The target was phosphoribosyl-ATP pyrophosphatase from Planctomycetota, an enzyme of histidine biosynthesis, or possibly one domain of it. The site was mostly helical, with a polar loop, two tyrosines and a cluster of acidic residues. A 93-residue minibinder covered it mainly with its second and third helices.

Target sequence: MSEPQTVLTRLMATIEDRQANPSEKSYTSQLLAGGVAKIGAKITEEAAEVVEAAGEPGDAGREHLVREAADLVYHLLVMLAHRGSNLAEVEAELAHRFGISGLEEKAAR

Starting binder: FTEEEQRRAGREFIEAQIALLEEAKRQGLTAEDALSILIFSGMLQSTPENRDAADRFENVAFAMYDELKAQRRAGQPPKYSLEEVIEIVKGLL

Predicted complex (target, then binder):
Amino acid sequence: MSEPQTVLTRLMATIEDRQANPSEKSYTSQLLAGGVAKIGAKITEEAAEVVEAAGEPGDAGREHLVREAADLVYHLLVMLAHRGSNLAEVEAELAHRFGISGLEEKAAR
Amino acid sequence: FTEEEQRRAGREFIEAQIALLEEAKRQGLTAEDALSILIFSGMLQSTPENRDAADRFENVAFAMYDELKAQRRAGQPPKYSLEEVIEIVKGLL
Repeated sequence: MSEPQTVLTRLMATIEDRQANPSEKSYTSQLLAGGVAKIGAKITEEAAEVVEAAGEPGDAGREHLVREAADLVYHLLVMLAHRGSNLAEVEAELAHRFGISGLEEKAAR
Repeated sequence: FTEEEQRRAGREFIEAQIALLEEAKRQGLTAEDALSILIFSGMLQSTPENRDAADRFENVAFAMYDELKAQRRAGQPPKYSLEEVIEIVKGLL
């Protein structure tokens, strides 16, 4: 029985669609065309903004941090797609490091 | 899809973004915060029928968003008010 897709899974699918069906008008397609250098510059920029937002006090700082983290995650997913990988491979790697095989974790769901 | 169906779907997509921007304005969000929300929600609303309009919105919205973030980091006033963002997006209709 399939589970409802998460937002990150849907976002990954959208990025993969832009990769398979590129458009000069699409920001995502432009990132993919620019490759490691362009995508990497955005990742570095967004990571710095996450660190800055984390230093801001109160709920406003927390909300800012969440927005910058979302920007970072998006650009990481674009880089994964650029190199022929995906979100599921990252999840499987983390599960492996926790001593949980991807098959056992999927079966336990 | 016919060309007419694609134009209708594209117009509906842009109108939905405008409505969301108007709601963000009523809630008092900055242009930067409103765009941060709409860029990704717009990607998730993309369909084969509205793809051209969704791509155009994505491109324009990211450009404005990147500029606003750069200005905030530099301590400079924002280039766009949320009202101005709304007018720019209306230009995509």

All structures were modelled, and effects on binding were computed from those models rather than measured. Every swap was made in the binder, and each mutant was compared with the parent, meaning the best design up to that point.

## Mutant 1: Glu58Tyr/Phe62Met

In binder helix 3, Glu58 formed a salt bridge with target Arg18 and hydrogen bonds with Ser26, Thr28 and the Tyr27 backbone. Binder Phe62 lay against target Tyr27 and Tyr74. The mutant ranked worse. It could not be placed reliably on the target, perhaps because it gave up both a polar anchor and an aromatic contact.

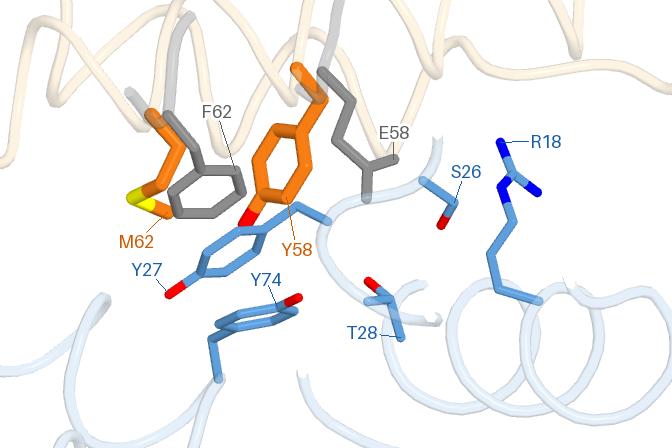
Glu58Tyr/Phe62Met, with old side chains gray, new ones orange, and target Arg18, Ser26, Tyr27, Thr28 and Tyr74 blue. In every panel, a dashed line is a polar contact in that particular model; the discussion ignores those that don't recur across predictions.

## Mutant 2: Phe1Met/Tyr65Leu

The binder's terminal Phe1 had no consistent target contact, while Tyr65 in helix 3 hydrogen-bonded to target Asp71. Predicted binding was essentially unchanged, and the parent stayed. Leu65 only grazed that aspartate, and binder Arg73 gained a salt bridge to target Glu45. The tyrosine's hydrogen bond therefore seemed dispensable, or at least replaceable.

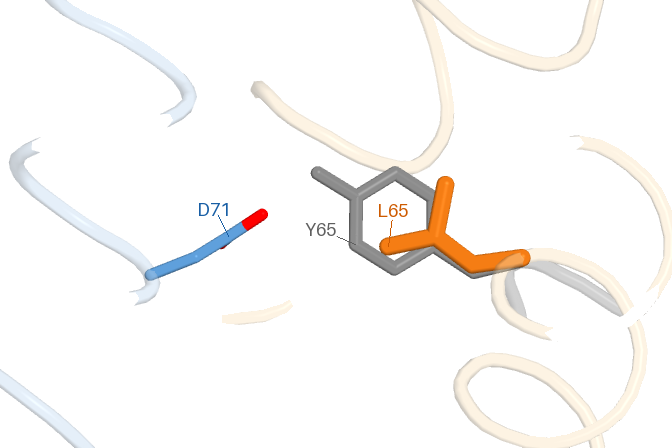
Tyr65Leu beside target Asp71.

## Mutant 3: Phe62Gly/Arg73Lys

Phe62 touched the two target tyrosines, and Arg73, farther along helix 3, contacted target Glu49 and paired with Glu52. These swaps were predicted to impair binding severely. No dependable bound model emerged. Since lysine kept the positive charge, deleting the aromatic ring was the likelier cause.

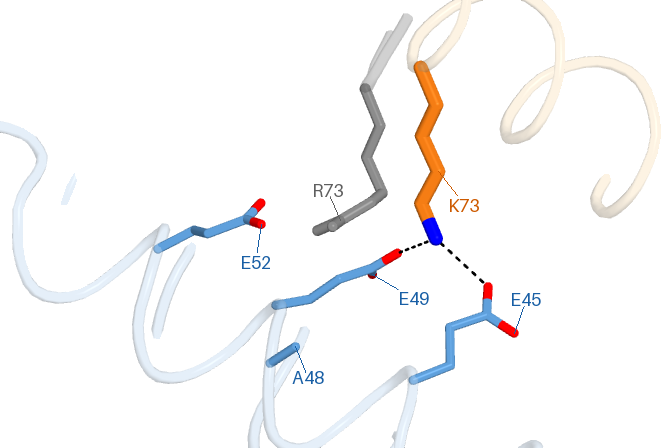
Arg73Lys near target Glu45, Glu49 and Glu52.

## Mutant 4: Asp55Ser

Asp55 in helix 3 made a salt bridge to target Arg18, hydrogen-bonded to Ser23 and rested against Lys25 and Ser26. The mutant ranked far better and became the parent. Ser55 hydrogen-bonded to target Arg18 and still touched Ser26, while binder Met43 gained contacts with target Leu11 and Thr14. A smaller residue beside the loop may have let the neighboring helix settle closer, outweighing the lost salt bridge.

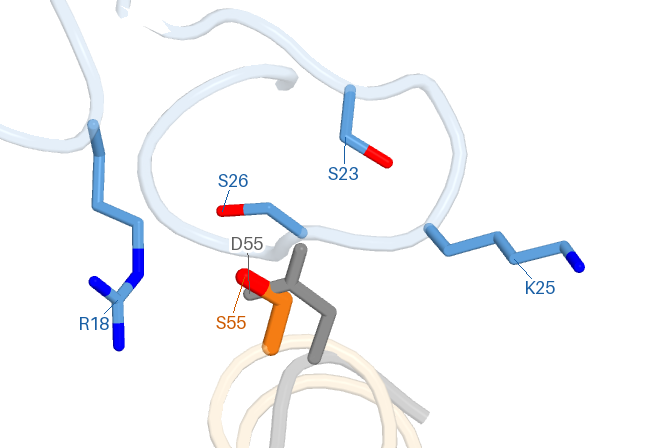
Asp55Ser with target Arg18, Ser23, Lys25 and Ser26.

## Mutant 5: Arg51Glu/Ser55Lys

Arg51 in helix 3 paired with target Asp17 and touched Asn21, but sat near the like-charged Arg18, the hydrogen-bond partner of binder Ser55. The combination was expected to hurt binding badly, and its placement on the target was uncertain. Repulsion was plausible at both positions, with a glutamate facing target Asp17 and a long lysine facing Arg18.

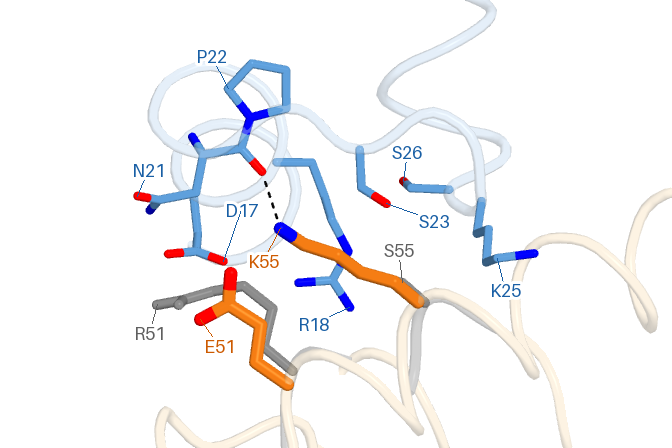
Arg51Glu/Ser55Lys near target Asp17, Arg18, Asn21 and Ser26.

## Mutant 6: Glu58Gly/Phe62Met

In this parent, Glu58 held its salt bridge to target Arg18, and Phe62 met target Tyr27 and Tyr74. The double swap ranked far worse and gave no trustworthy complex. Glycine could not supply the charge pair, and methionine probably imitated a flat ring poorly, though their effects could not be separated.

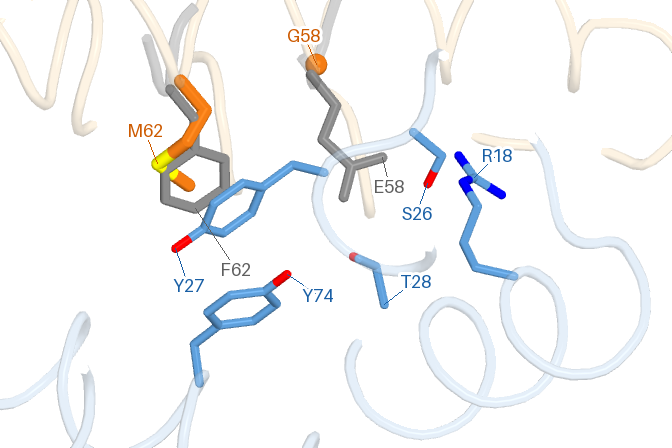
Glu58Gly/Phe62Met with target Arg18, Tyr27, Thr28 and Tyr74.

## Mutant 7: Phe62Leu/Asp66Gly

One helical turn beyond Phe62 and its tyrosine contacts, Asp66 paired with target Lys42 while lying near the acidic Glu46. A large loss of binding was predicted. The bound arrangement was too uncertain to interpret, so the missing ring, the missing salt bridge or a helix loosened by glycine could each have contributed.

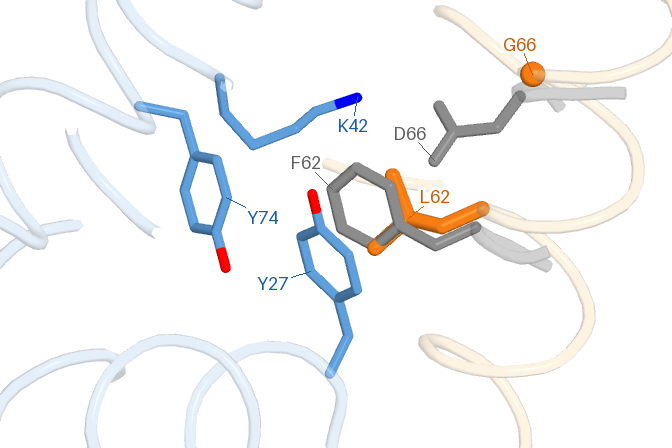
Phe62Leu/Asp66Gly beside target Tyr27, Lys42 and Tyr74.

## Mutant 8: Phe62Val/Lys69Arg

Phe62 spanned both target tyrosines, while Lys69 in helix 3 formed salt bridges with target Glu46, Glu49, Glu68 and Asp71. This mutant ranked worse. Val62 reached only target Tyr27. Arg69 traded target Glu49 for Glu45 and approached the positive Lys42, so both reduced packing and a poorer charge fit were possible causes.

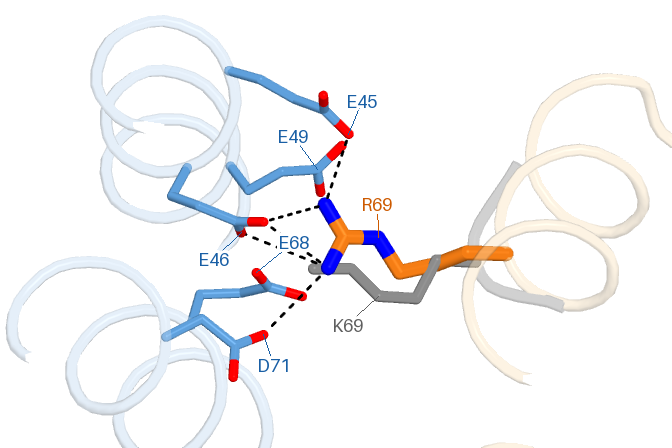
Lys69Arg among target Glu45, Glu46, Glu49, Glu68 and Asp71.

## Mutant 9: Asp33Val/Arg56Glu

Asp33 in helix 2 made a salt bridge to target Arg67, and Arg56 in helix 3 lay against target Lys25. Together the swaps were predicted to improve binding, and both were carried forward. Val33 rested on target Arg67, Glu56 hardly reached Lys25, and binder Arg72 lost a hydrogen bond to target His64. Removing a positive charge beside the lysine may have helped, but neither swap was tested alone.

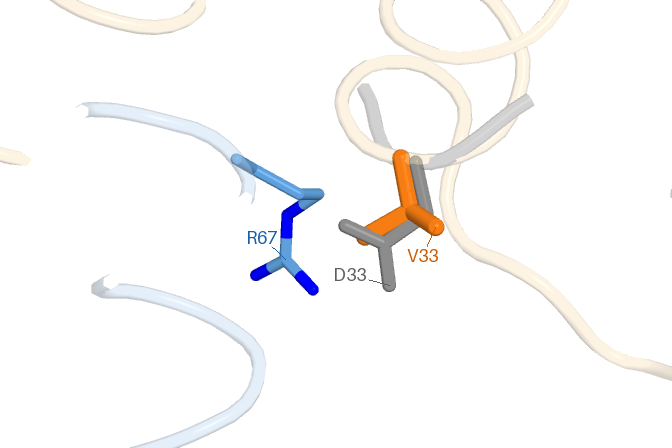
Asp33Val beside target Arg67.

## Mutant 10: Phe40Trp/Phe62Ile

Phe40 in helix 2 shared target Tyr74 with binder Phe62, which also touched target Tyr27. Replacing both ranked far worse. Trp40 kept its tyrosine contact and added a hydrogen bond to target Asp71, but Ile62 lost target Tyr74. The new bond apparently could not offset the lost packing, or the larger indole fitted poorly.

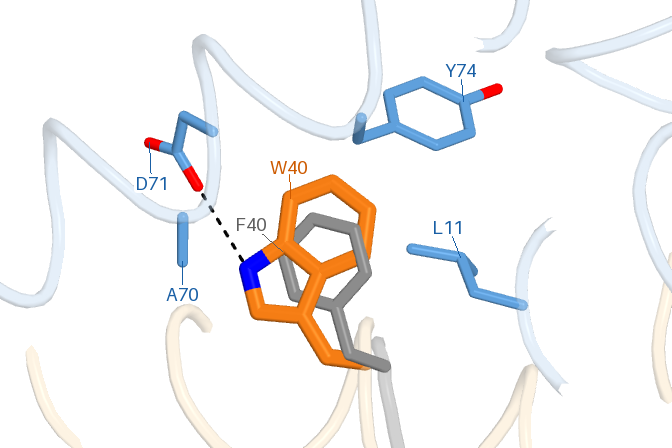
Phe40Trp with target Leu11, Ala70, Asp71 and Tyr74.

## Mutant 11: Ser55Glu/Asn59His

Ser55 contacted target Arg18 and Ser26. A turn away, binder Asn59 touched target Lys25 and Ser26 and hydrogen-bonded to Gln30. The pair was expected to hurt binding greatly. Glu55 did form a salt bridge with target Arg18, and His59 bonded to the target Lys25 backbone while losing Ser26 and Gln30. Position 55 again seemed to favor smallness over charge pairing, although the histidine could have shared the blame.

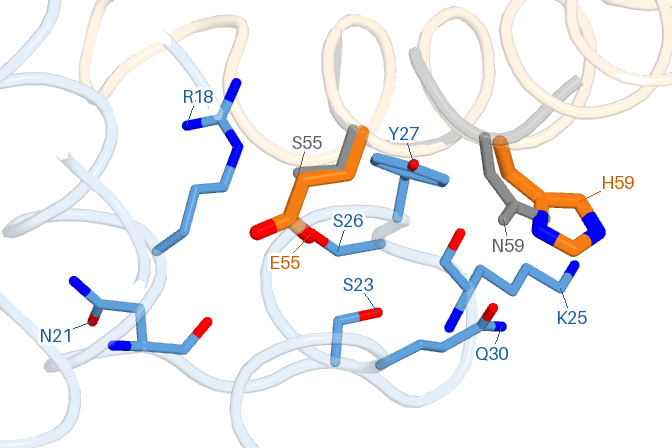
Ser55Glu/Asn59His near target Arg18, Lys25, Ser26 and Gln30.

## Mutant 12: Asn59Tyr/Asp66Gln

Asn59 supplied the hydrogen bond to target Gln30, and Asp66 the salt bridge to target Lys42. The mutant ranked about level with the parent and was not kept. Tyr59 lay along target Lys25, Ser26 and Gln30, while Gln66 only brushed target Tyr27 and Lys42. Neither polar interaction looked essential, though a gain could have masked a loss.

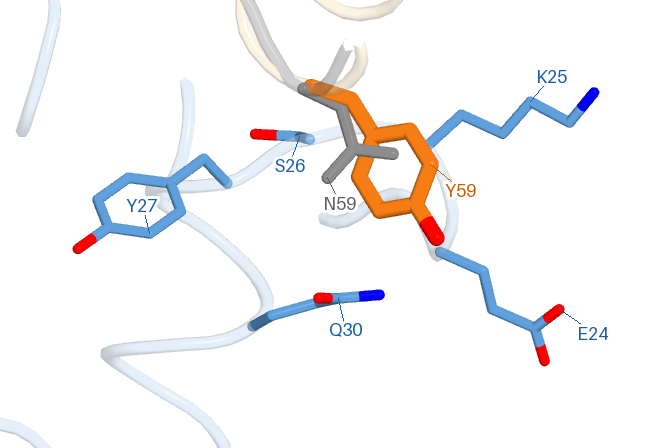
Asn59Tyr alongside target Lys25, Ser26 and Gln30.

## Mutant 13: Leu44Gly/Phe62Leu

Leu44 in helix 2 touched target Val7 and Arg10, hydrogen-bonding to the latter through its backbone, and Phe62 bridged the target tyrosines. The swaps were predicted to impair binding sharply. Gly44 scarcely met target Arg10, and Leu62 retained only target Tyr27. Losing nonpolar contact on both helices was the likely reason.

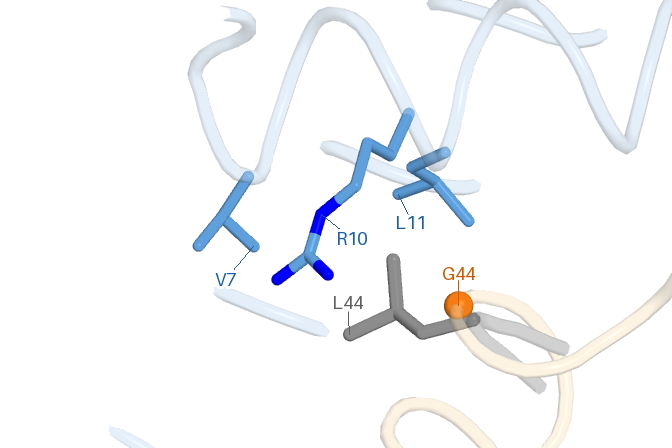
Leu44Gly near target Val7, Arg10 and Leu11.

## Mutant 14: Glu58Leu

Glu58 paired with target Arg18 and hydrogen-bonded to both the side chain and backbone of Thr28. This single swap ranked far worse, leaving no convincing bound structure. It isolated the importance of position 58, presumably because leucine, although similar in size, could neither balance the arginine's charge nor accept side-chain hydrogen bonds.

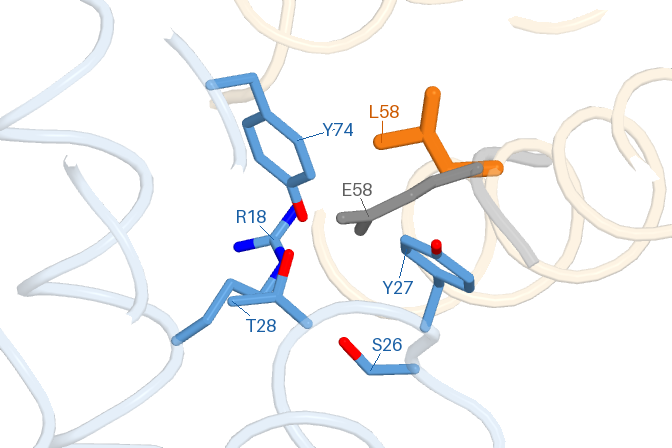
Glu58Leu with target Arg18, Ser26, Tyr27 and Thr28.

## Mutant 15: Asn59Gly

Asn59 sat against target Lys25 and Ser26 and bonded to Gln30. Removing its side chain was expected to help binding, and this mutant became the parent. Gly59 made little contact itself, but binder Glu56 gained a salt bridge to target Lys25, and binder Glu58 now pressed against target Ser26. The benefit probably came through these neighbors. Simple crowding was a doubtful explanation, since tyrosine had been tolerated here in mutant 12.

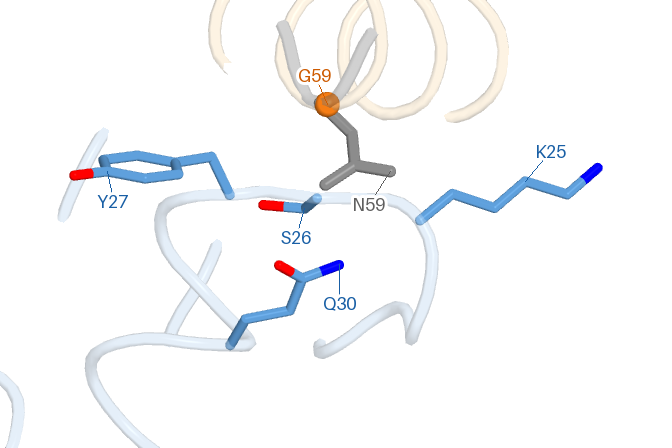
Asn59Gly beside target Lys25, Ser26, Tyr27 and Gln30.

## Mutant 16: Ser55Trp

Ser55 hydrogen-bonded to target Arg18 and touched Ser26. With tryptophan there, the design ranked far worse. Trp55 spread over target Arg18, Asn21, Ser23 and Ser26 without that hydrogen bond. Binder Ser46 also lost its bond to target Arg18, and binder Leu44 lost target Val7, suggesting that the bulky ring displaced the surrounding interface.

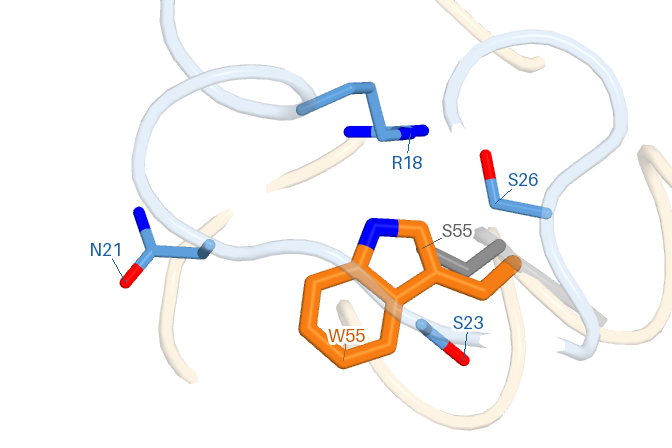
Ser55Trp with target Arg18, Asn21, Ser23 and Ser26.

## Mutant 17: Met43Gln/Glu58Asp

Met43 in helix 2 contacted target Leu11, Thr14 and Tyr74, while Glu58 linked target Arg18 with Ser26, Tyr27 and Thr28. The swaps were predicted to impair binding. Gln43 lost the tyrosine, and Asp58 kept only the salt bridge, although binder Phe40 gained target Leu11 and Ala70. Aspartate was probably too short for the hydrogen-bond network, and glutamine may have been too polar for its patch.

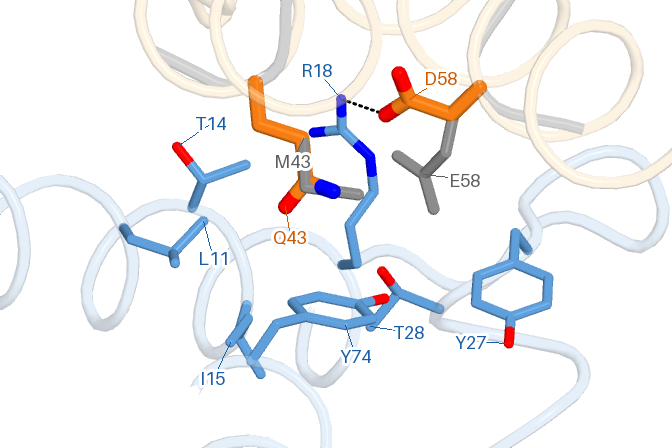
Met43Gln/Glu58Asp near target Leu11, Thr14, Arg18, Thr28 and Tyr74.

## Mutant 18: Met43Leu

Besides touching target Leu11, Thr14 and Tyr74, Met43 hydrogen-bonded to the threonine through its backbone. Leucine made no appreciable difference to predicted binding, so the parent was retained. Leu43 reproduced all those contacts, which suggested that nonpolar bulk mattered more than methionine itself.

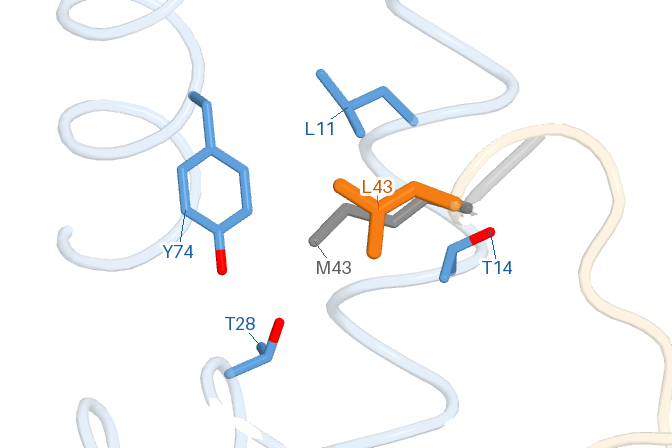
Met43Leu among target Leu11, Thr14, Thr28 and Tyr74.

## The final design and what the target favored

The best design was mutant 15, carrying Asp33Val/Asp55Ser/Arg56Glu/Asn59Gly. It ranked far better than the start, and its interface was predicted with confidence.

Final binder: FTEEEQRRAGREFIEAQIALLEEAKRQGLTAEVALSILIFSGMLQSTPENRDAASEFEGVAFAMYDELKAQRRAGQPPKYSLEEVIEIVKGLL

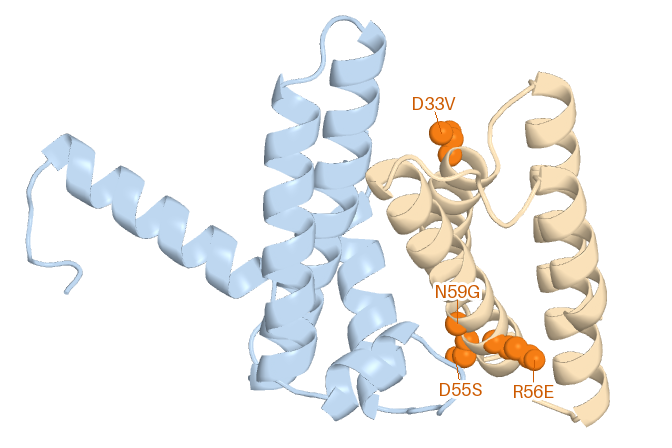
The final complex, with the target pale blue, the binder pale orange and side chains that differ from the start as orange spheres.

The predictions favored a glutamate at binder position 58, long enough to reach both target Arg18 and the stretch from Ser26 to Thr28, with a small, hydrogen-bonding serine at 55. They also favored phenylalanine at 62, spanning target Tyr27 and Tyr74. Every mutant lacking it ranked lower, although each carried a second swap. Binder Phe40, Leu44 and either methionine or leucine at 43 completed the nonpolar surface.

Around that core, the preferred design had glycine at 59, valine at 33 together with glutamate at 56, and the original Arg51 and Lys69 facing target acids. Positions 65 and 66 appeared more forgiving. The predictions argued against larger or charged residues at 55, a shortened or uncharged side chain at 58, and giving up the ring at 62, even where a mutant gained a salt bridge or hydrogen bond in return.